# Side-chain swaps in a minibinder against prefoldin subunit beta

The target was prefoldin subunit beta from Halobacteria.

Target sequence: MQGNLPPEAQEKIEQLQDLQETAQEVAVQKQEAESNLTEAKNALDELENIDEGTTMYRNVGELLVETDYEQAEEDLDEKVDSLEIRLETLEKQEERVQDQFESLQEELEDMLGGMGGGPAGPGGPGAGGA

Starting binder: SFSPEDFVRIFRLLLRVAMVLNEDGEFRLVLRPDFSEEEREELVEELEAAVEEVLKESGKRARYEVGEENGTFYLTASPPN

The two are predicted to dock like this:
Amino acid sequence: MQGNLPPEAQEKIEQLQDLQETAQEVAVQKQEAESNLTEAKNALDELENIDEGTTMYRNVGELLVETDYEQAEEDLDEKVDSLEIRLETLEKQEERVQDQFESLQEELEDMLGGMGGGPAGPGGPGAGGA
Amino acid sequence: SFSPEDFVRIFRLLLRVAMVLNEDGEFRLVLRPDFSEEEREELVEELEAAVEEVLKESGKRARYEVGEENGTFYLTASPPN
Repeated sequence: MQGNLPPEAQEKIEQLQDLQETAQEVAVQKQEAESNLTEAKNALDELENIDEGTTMYRNVGELLVETDYEQAEEDLDEKVDSLEIRLETLEKQEERVQDQFESLQEELEDMLGGMGGGPAGPGGPGAGGA
Repeated sequence: SFSPEDFVRIFRLLLRVAMVLNEDGEFRLVLRPDFSEEEREELVEELEAAVEEVLKESGKRARYEVGEENGTFYLTASPPN
């Protein structure tokens, strides 16, 4: 339904559609990483209430493999560190998506105002959307 | 040139991205298409319908206000009460 749009405007609309998909993927991955991080931190807190001599188990696929308190603590610490790095990466990706959105919004707004049949009315200074 | 239909399509896309980027439901969109009075007729109602459609699709809740002032259209979204 866009046969009359200039190619430049159509290109920006397609970029916005792609950006919507990227934004959704980043949001899902961020939510998953946050949930996993919370779970790992809760496990570390719970470990503090367990005797250090308690037999511990970890999952290797569908197998439970015996481990000990010190190894379990180290594994959870490494998991927390890894998830925190992943969240930092996802937050940087989210910032890039936000910047791209603001750029596309500005370009589309300029095209909307510049493509009409008459001069655009005076607008207040635009604080951008989002 | 942009038709009012094209404008609503663009608005819907901007809204979808804004909703993903602002999970708290707080954001504002301001758009200034160069439309005649005839082209602007009923456009606020179409934008409101688009907002309700996108909110239903996403399952998100937000309070919103759509309006028009001197050819400038705006959406203000805020968290529910």

Every structure here was a computer model, and every binding outcome was predicted from those models rather than measured.

## Arg32Ile

The binder's loop residue Arg32 only grazed target Leu112 and Gly113. The mutant bearing Arg32Ile was predicted to underperform the starting design, which remained the incumbent. Isoleucine grazed the same residues, so the contacts did not explain the loss.

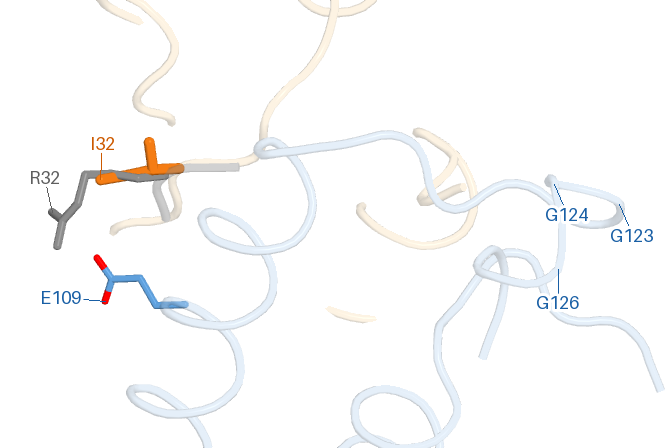
Arg32Ile, with the old side chain in gray, the new one in orange, and target Glu109, Gly123, Gly124 and Gly126 in blue. These views use one predicted model apiece and draw its polar contacts as dashes; the text goes by what most predictions agree on, which may be fewer bonds.

## Leu21Phe and Asp34Glu

Leu21, in the binder's first helix, sat against target Val97, Gln98 and Phe101. Loop residue Asp34 made a backbone hydrogen bond with target Leu112 and touched Gly113 and Gly116. The model said these swaps greatly weakened the interface. Phe21 reached target Ala23 and Glu94 but left Phe101, while Glu34 kept only faint contact. The ring may have fitted poorly, though neither swap was tested alone.

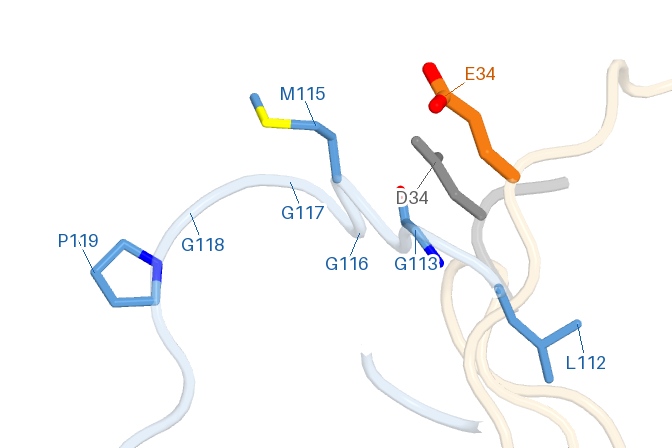
Asp34Glu beside target Leu112, Gly113, Met115 and Gly116.

## Phe2Tyr and Ala18Leu

Phe2, in the binder's N-terminal loop, lay among target Leu5, Ala9, Met111, Leu112 and Met115, while helical Ala18 faced target Phe101. Predicted engagement of the target waned. The binder shifted, Tyr2 lost target Ala9 and Met111, and target Leu112 lost its contact with binder Phe7 and its hydrogen bond to Asp34. The added hydroxyl or the bulkier Leu18 could have been responsible.

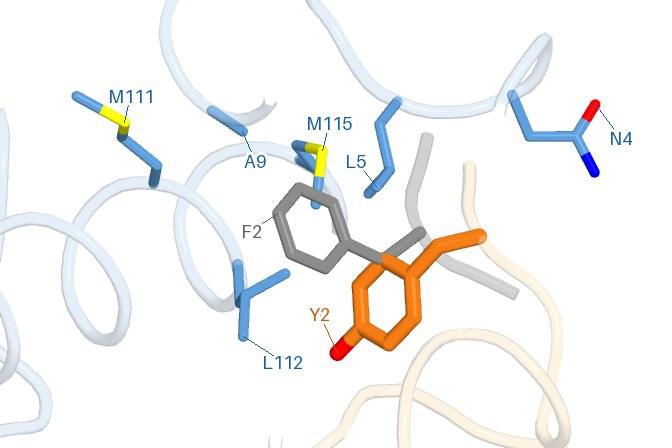
Phe2Tyr among target Leu5, Ala9, Met111, Leu112 and Met115.

## Leu14Val

Leu14, midway along the binder's first helix, touched target Leu16, Phe101 and Gln105. Against the incumbent, Leu14Val lost heavily on predicted affinity. Valine no longer reached Gln105, the binder moved, and its Val17 came away from target Leu16. A shorter, beta-branched side chain probably could not fill the space between the target's helices.

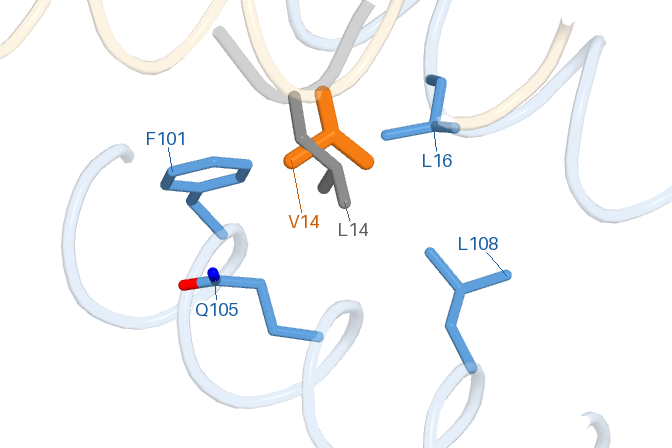
Leu14Val with target Leu16, Phe101, Gln105 and Leu108.

## Arg9Ile

Arg9, on the same helix, brushed target Gln2, Gln10 and Ile13. The computed outcome of Arg9Ile was a loss of binding. Isoleucine found no lasting partner, although binder Leu13 picked up target Ile13. A long polar side chain may have suited this glutamine-rich edge better.

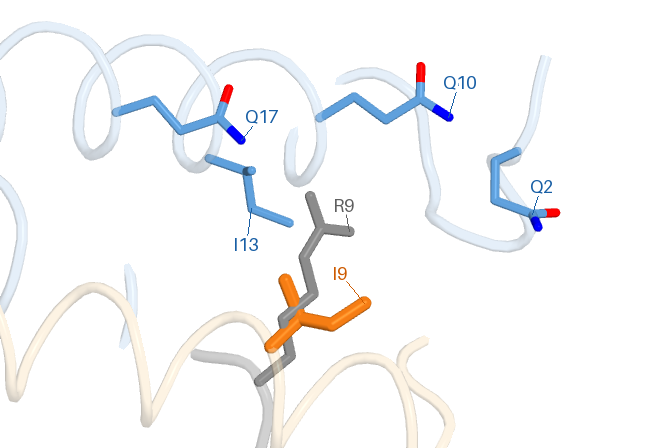
Arg9Ile near target Gln2, Gln10, Ile13 and Gln17.

## Leu14Val and Asp34Glu

This mutant changed both the helical leucine that bridged target Leu16, Phe101 and Gln105 and the loop aspartate whose backbone bonded to target Leu112. It was predicted to be a far weaker binder than the incumbent. No reliable placement on the target emerged, so there were no new contacts to read. Leu14Val had been very costly alone and could have explained much of the loss.

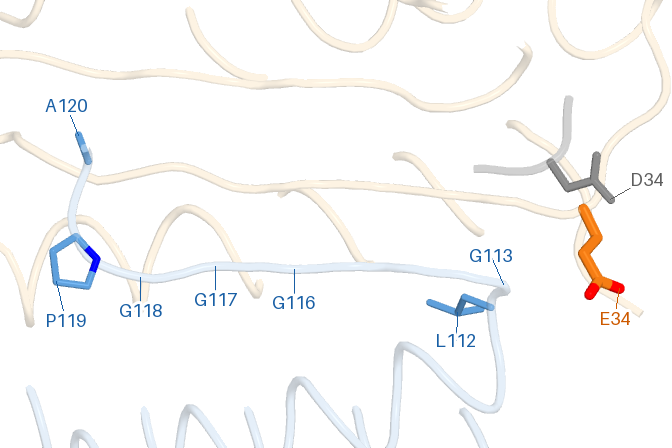
Asp34Glu with target Leu112, Gly113 and Gly116 through Ala120.

## Arg9Val and Phe27Trp

Binder Arg9 skimmed target Gln2, Gln10 and Ile13, while Phe27, in the binder's first strand, had no regular target partner. The mutant underperformed the incumbent in the prediction. Val9 touched target Gln2, Trp27 stayed off the interface, and binder Val17 lost target Leu16. This fitted a preference for arginine at position 9, but the tryptophan may also have contributed.

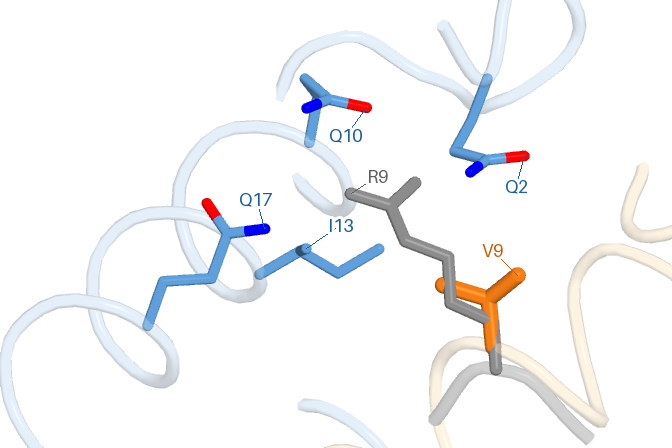
Arg9Val near target Gln2, Gln10, Ile13 and Gln17.

## Phe2Gln and Asp34His

Binder Phe2 and Asp34 both met the patch around target Leu112, one with its ring and the other with its backbone. According to the model, these swaps severely weakened the interface. Gln2 kept only target Leu112, His34 kept only Gly113, and binder Val17 lost target Leu16. A polar amide was probably a poor substitute for the ring on this greasy surface, though its share of the loss was not isolated.

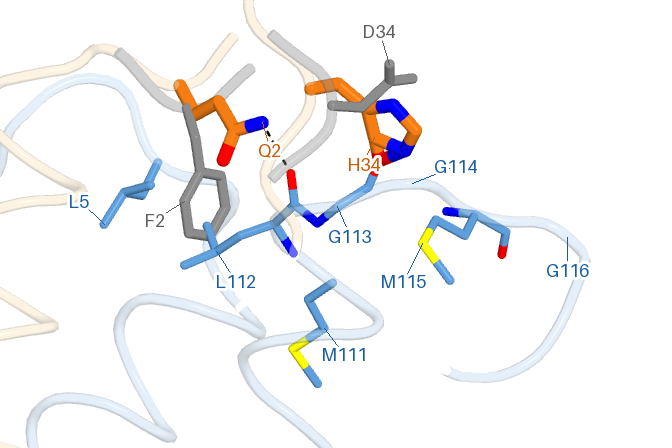
Phe2Gln and Asp34His with target Leu5 and Met111 through Gly116.

## Asp34Pro

Binder Asp34, which rested on target Gly113 and Gly116 and hydrogen-bonded to Leu112, was now swapped alone. Predicted engagement intensified, and this mutant became the incumbent. Pro34 lay against target Leu112 and Met115 without the hydrogen bond. Binder Leu14 traded target Gln105 for Leu108, while binder Phe2 and Phe7 lost target Met111 and Leu112, respectively. Proline's nonpolar ring likely suited the patch and may have stiffened the loop, outweighing those losses.

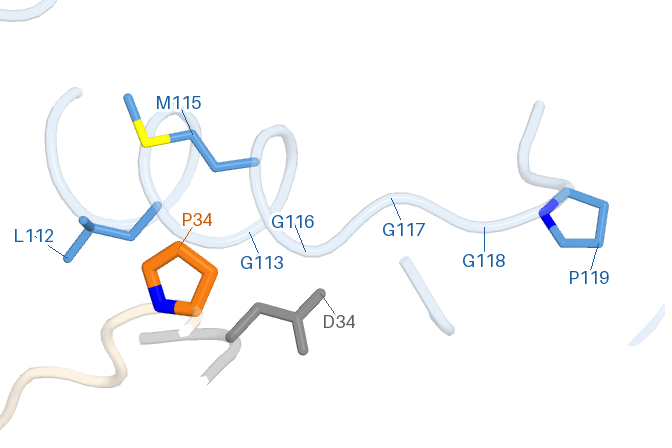
Asp34Pro beside target Leu112, Gly113, Met115 and Gly116.

## Phe2Tyr and Leu13Ala

In the new incumbent, Phe2 touched target Leu112 and Met115, and helical Leu13 covered target Ile13, Leu16 and Gln17. The mutant lost on computed affinity. Tyr2 exchanged target Met115 for Ala9 and Met111. Ala13 retained only target Leu16, which binder Val17 also reached. Reduced hydrophobic cover was a plausible cause, as was the new hydroxyl.

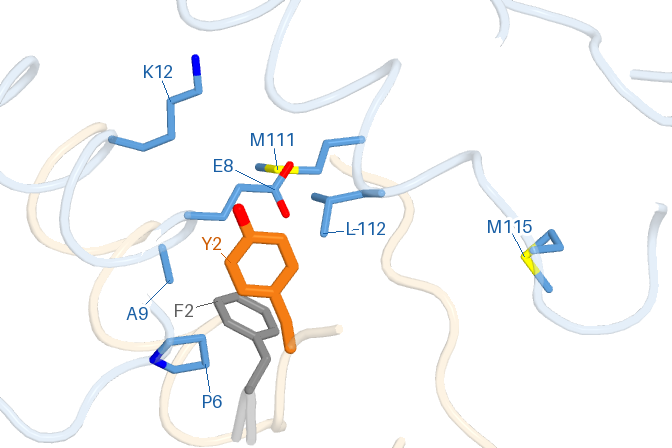
Phe2Tyr with target Ala9, Met111, Leu112 and Met115.

## Leu21Gln and Arg32Val

Binder Leu21 nestled against target Val97, Gln98 and Phe101, while binder Arg32 just reached target Leu112. The predicted result was a large loss of binding. The modelled complex was too uncertain to interpret. Putting an amide against a largely nonpolar site may have been costly, but replacing Arg32 had also hurt before.

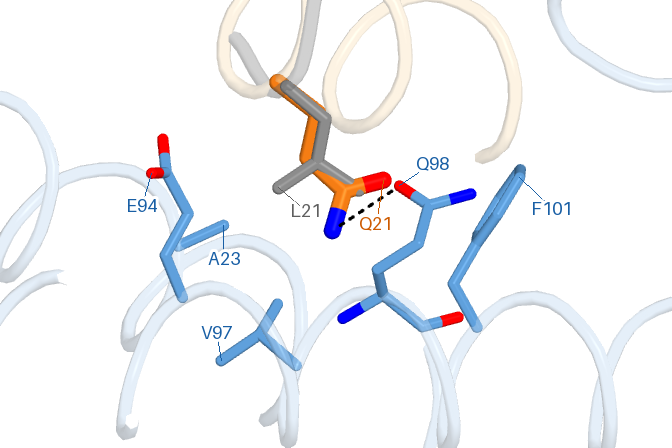
Leu21Gln with target Ala23, Glu94, Val97, Gln98 and Phe101.

## Phe2Leu

This swap replaced the binder ring that leaned on target Leu112 and Met115. As a variant of the incumbent, Phe2Leu was a weaker binder in the model. Leu2 touched target Leu5 and Leu112 but not Met115. Binder Pro34 gained target Gly116, while binder Ile10 and Leu14 lost target Leu108. Hydrophobicity alone seemed insufficient without the ring's size or flat shape.

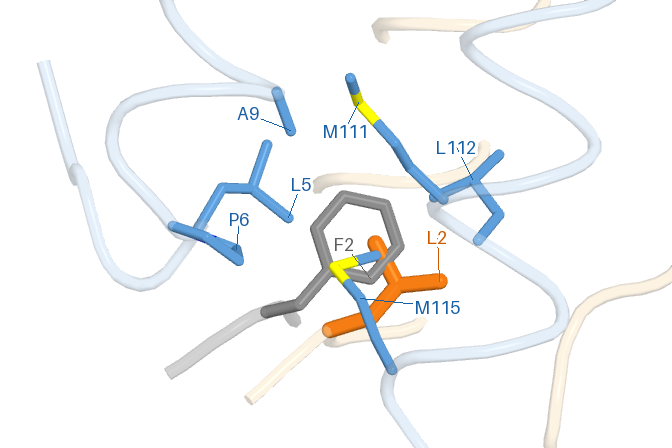
Phe2Leu among target Leu5, Ala9, Met111, Leu112 and Met115.

## Val20Ile and Val30Ser

The binder's helical Val20 touched target Ala23 and Gln24, and its strand residue Val30 grazed target Glu109. The mutant was predicted to outperform the incumbent and replaced it, carrying both swaps forward with Pro34. Both new residues kept the old partners, and binder Leu31 gained contact with target Glu109. Isoleucine may have filled its site better, or serine may have let the strand settle closer; neither could be credited separately.

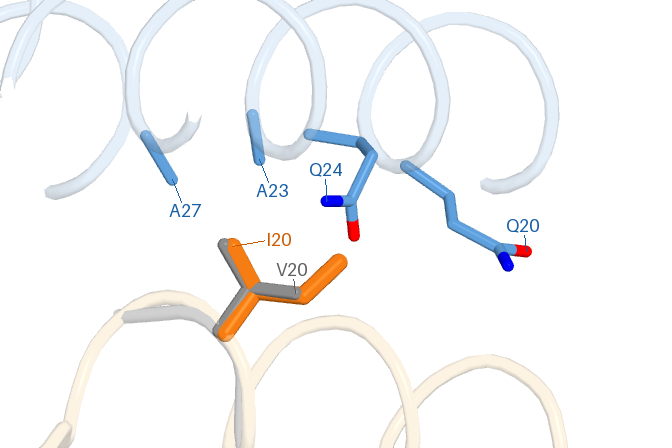
Val20Ile facing target Gln20, Ala23, Gln24 and Ala27.

## Pro33Ala

The binder's loop residue Pro33 had only glancing contact with target Leu112. The model said Pro33Ala left binding about the same, and the incumbent stayed. Ala33 had no stable target contact, and binder Leu31 lost target Glu109, suggesting that neither interaction was essential.

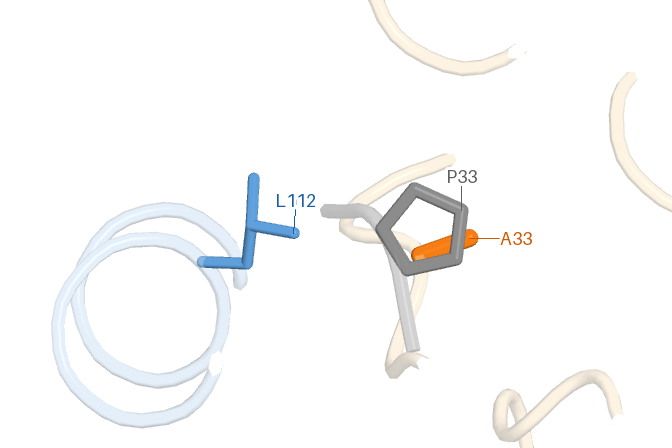
Pro33Ala near target Leu112.

## Phe2Tyr and Asp6Gln

Binder Phe2 touched target Leu112 and Met115, and Asp6, early in the first helix, touched target Leu5. Modelled engagement waned. Tyr2 reached Leu5 and hydrogen-bonded to the Leu112 backbone but left Met115, while Gln6 merely skimmed the target's N-terminus. Binder Ser1 lost its backbone bond to target Asn4, and contacts with target Ile13 and Leu108 thinned. The gains apparently did not repay these losses.

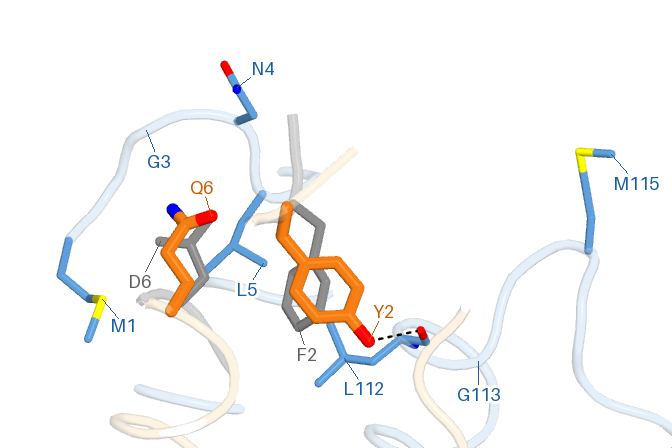
Phe2Tyr and Asp6Gln with target Asn4, Leu5, Leu112 and Met115.

## Phe2Tyr and Lys60Leu

The same swap beside target Leu112 and Met115 was paired with one at Lys60, a binder loop residue off the interface. This mutant lost to the incumbent on predicted affinity. Tyr2 traded target Met115 for Leu5, and the binder shifted, shedding contacts with target Ile13 and Leu108. Leu60 found no target partner, making tyrosine the likelier, though unproven, cause.

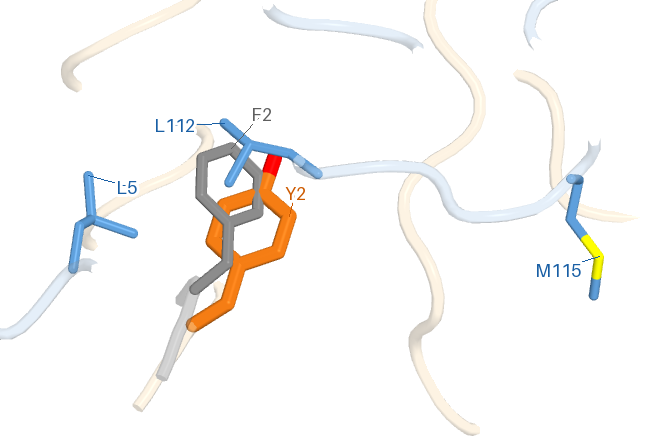
Phe2Tyr with target Leu5, Leu112 and Met115.

## Glu5Met

Glu5, near the start of the binder's first helix, had no persistent target contact. The predicted outcome of Glu5Met was no real change in binding, and the swap was not kept. Methionine also stayed clear of the target, presumably leaving its hydrophobic surface unused.

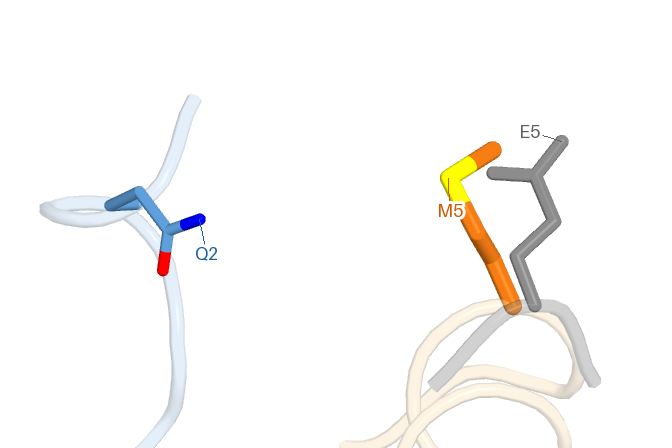
Glu5Met with target Gln2.

## Leu31Arg

Leu31, on the binder's first strand, rested against target Glu109 and Leu112. Leu31Arg was computed to be a much weaker binder than the incumbent. Arginine kept Glu109 but lost Leu112, and the binder moved, giving up helix contacts with target Ile13 and Leu108. Any attraction to the glutamate apparently could not replace leucine's nonpolar fit.

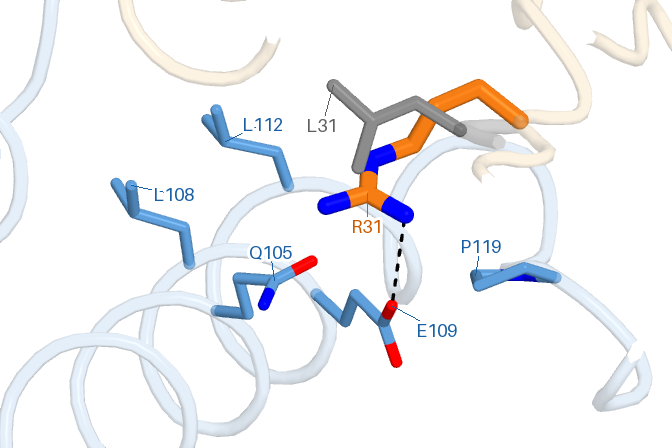
Leu31Arg with target Gln105, Leu108, Glu109 and Leu112.

## Ile20Met

The binder's helical Ile20 sat over target Ala23 and Gln24. The mutant bearing Ile20Met was predicted to underperform the incumbent. Methionine kept both partners and added target Gln20, so lost contacts were not the explanation. Its more flexible chain may have been costlier to hold in place.

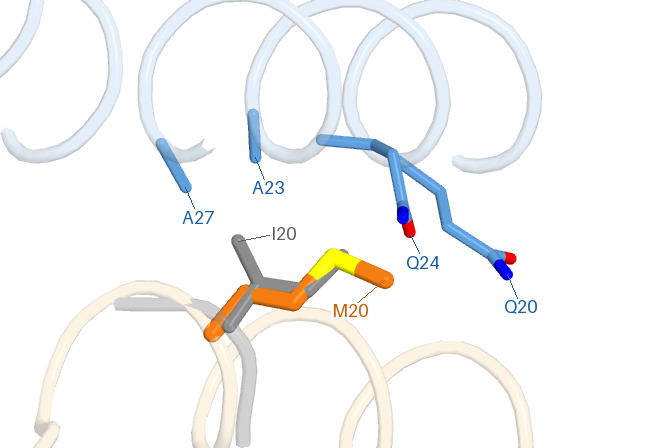
Ile20Met facing target Gln20, Ala23, Gln24 and Ala27.

## The final design and what the target wanted

The best design carried Val20Ile, Val30Ser and Asp34Pro. It was predicted to bind far better than the starting design, with a confidently modelled interface.

Final binder: SFSPEDFVRIFRLLLRVAMILNEDGEFRLSLRPPFSEEEREELVEELEAAVEEVLKESGKRARYEVGEENGTFYLTASPPN

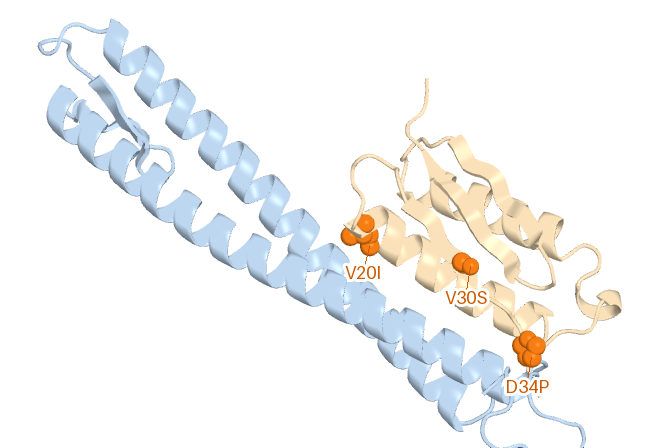
The final complex, with the target in pale blue, the binder in pale orange, and the Ile20, Ser30 and Pro34 side chains as orange spheres.

The predictions favored a hydrophobic helix face, made of binder Ile10, Leu13, Leu14, Val17, Ala18 and Leu21, laid across target Ile13, Leu16, Leu19, Val97, Phe101 and Leu108. Leucine's reach at position 14 had the clearest support, while the case for Leu13, Ala18 and Leu21 rested on paired swaps. At binder position 20, isoleucine was preferred to methionine.

Around target Leu112 and Met115, the models favored nonpolar binder residues of particular shapes: phenylalanine at 2, leucine at 31 and proline at 34. Fit there seemed to matter more than hydrogen bonds.

The swaps to avoid, by these predictions, were shortening binder Leu14, putting arginine at 31, replacing Phe2, and exchanging the peripheral Arg9 or Arg32 for branched hydrophobic residues. The swaps tried at binder positions 5 and 33 were tolerated but brought no predicted gain.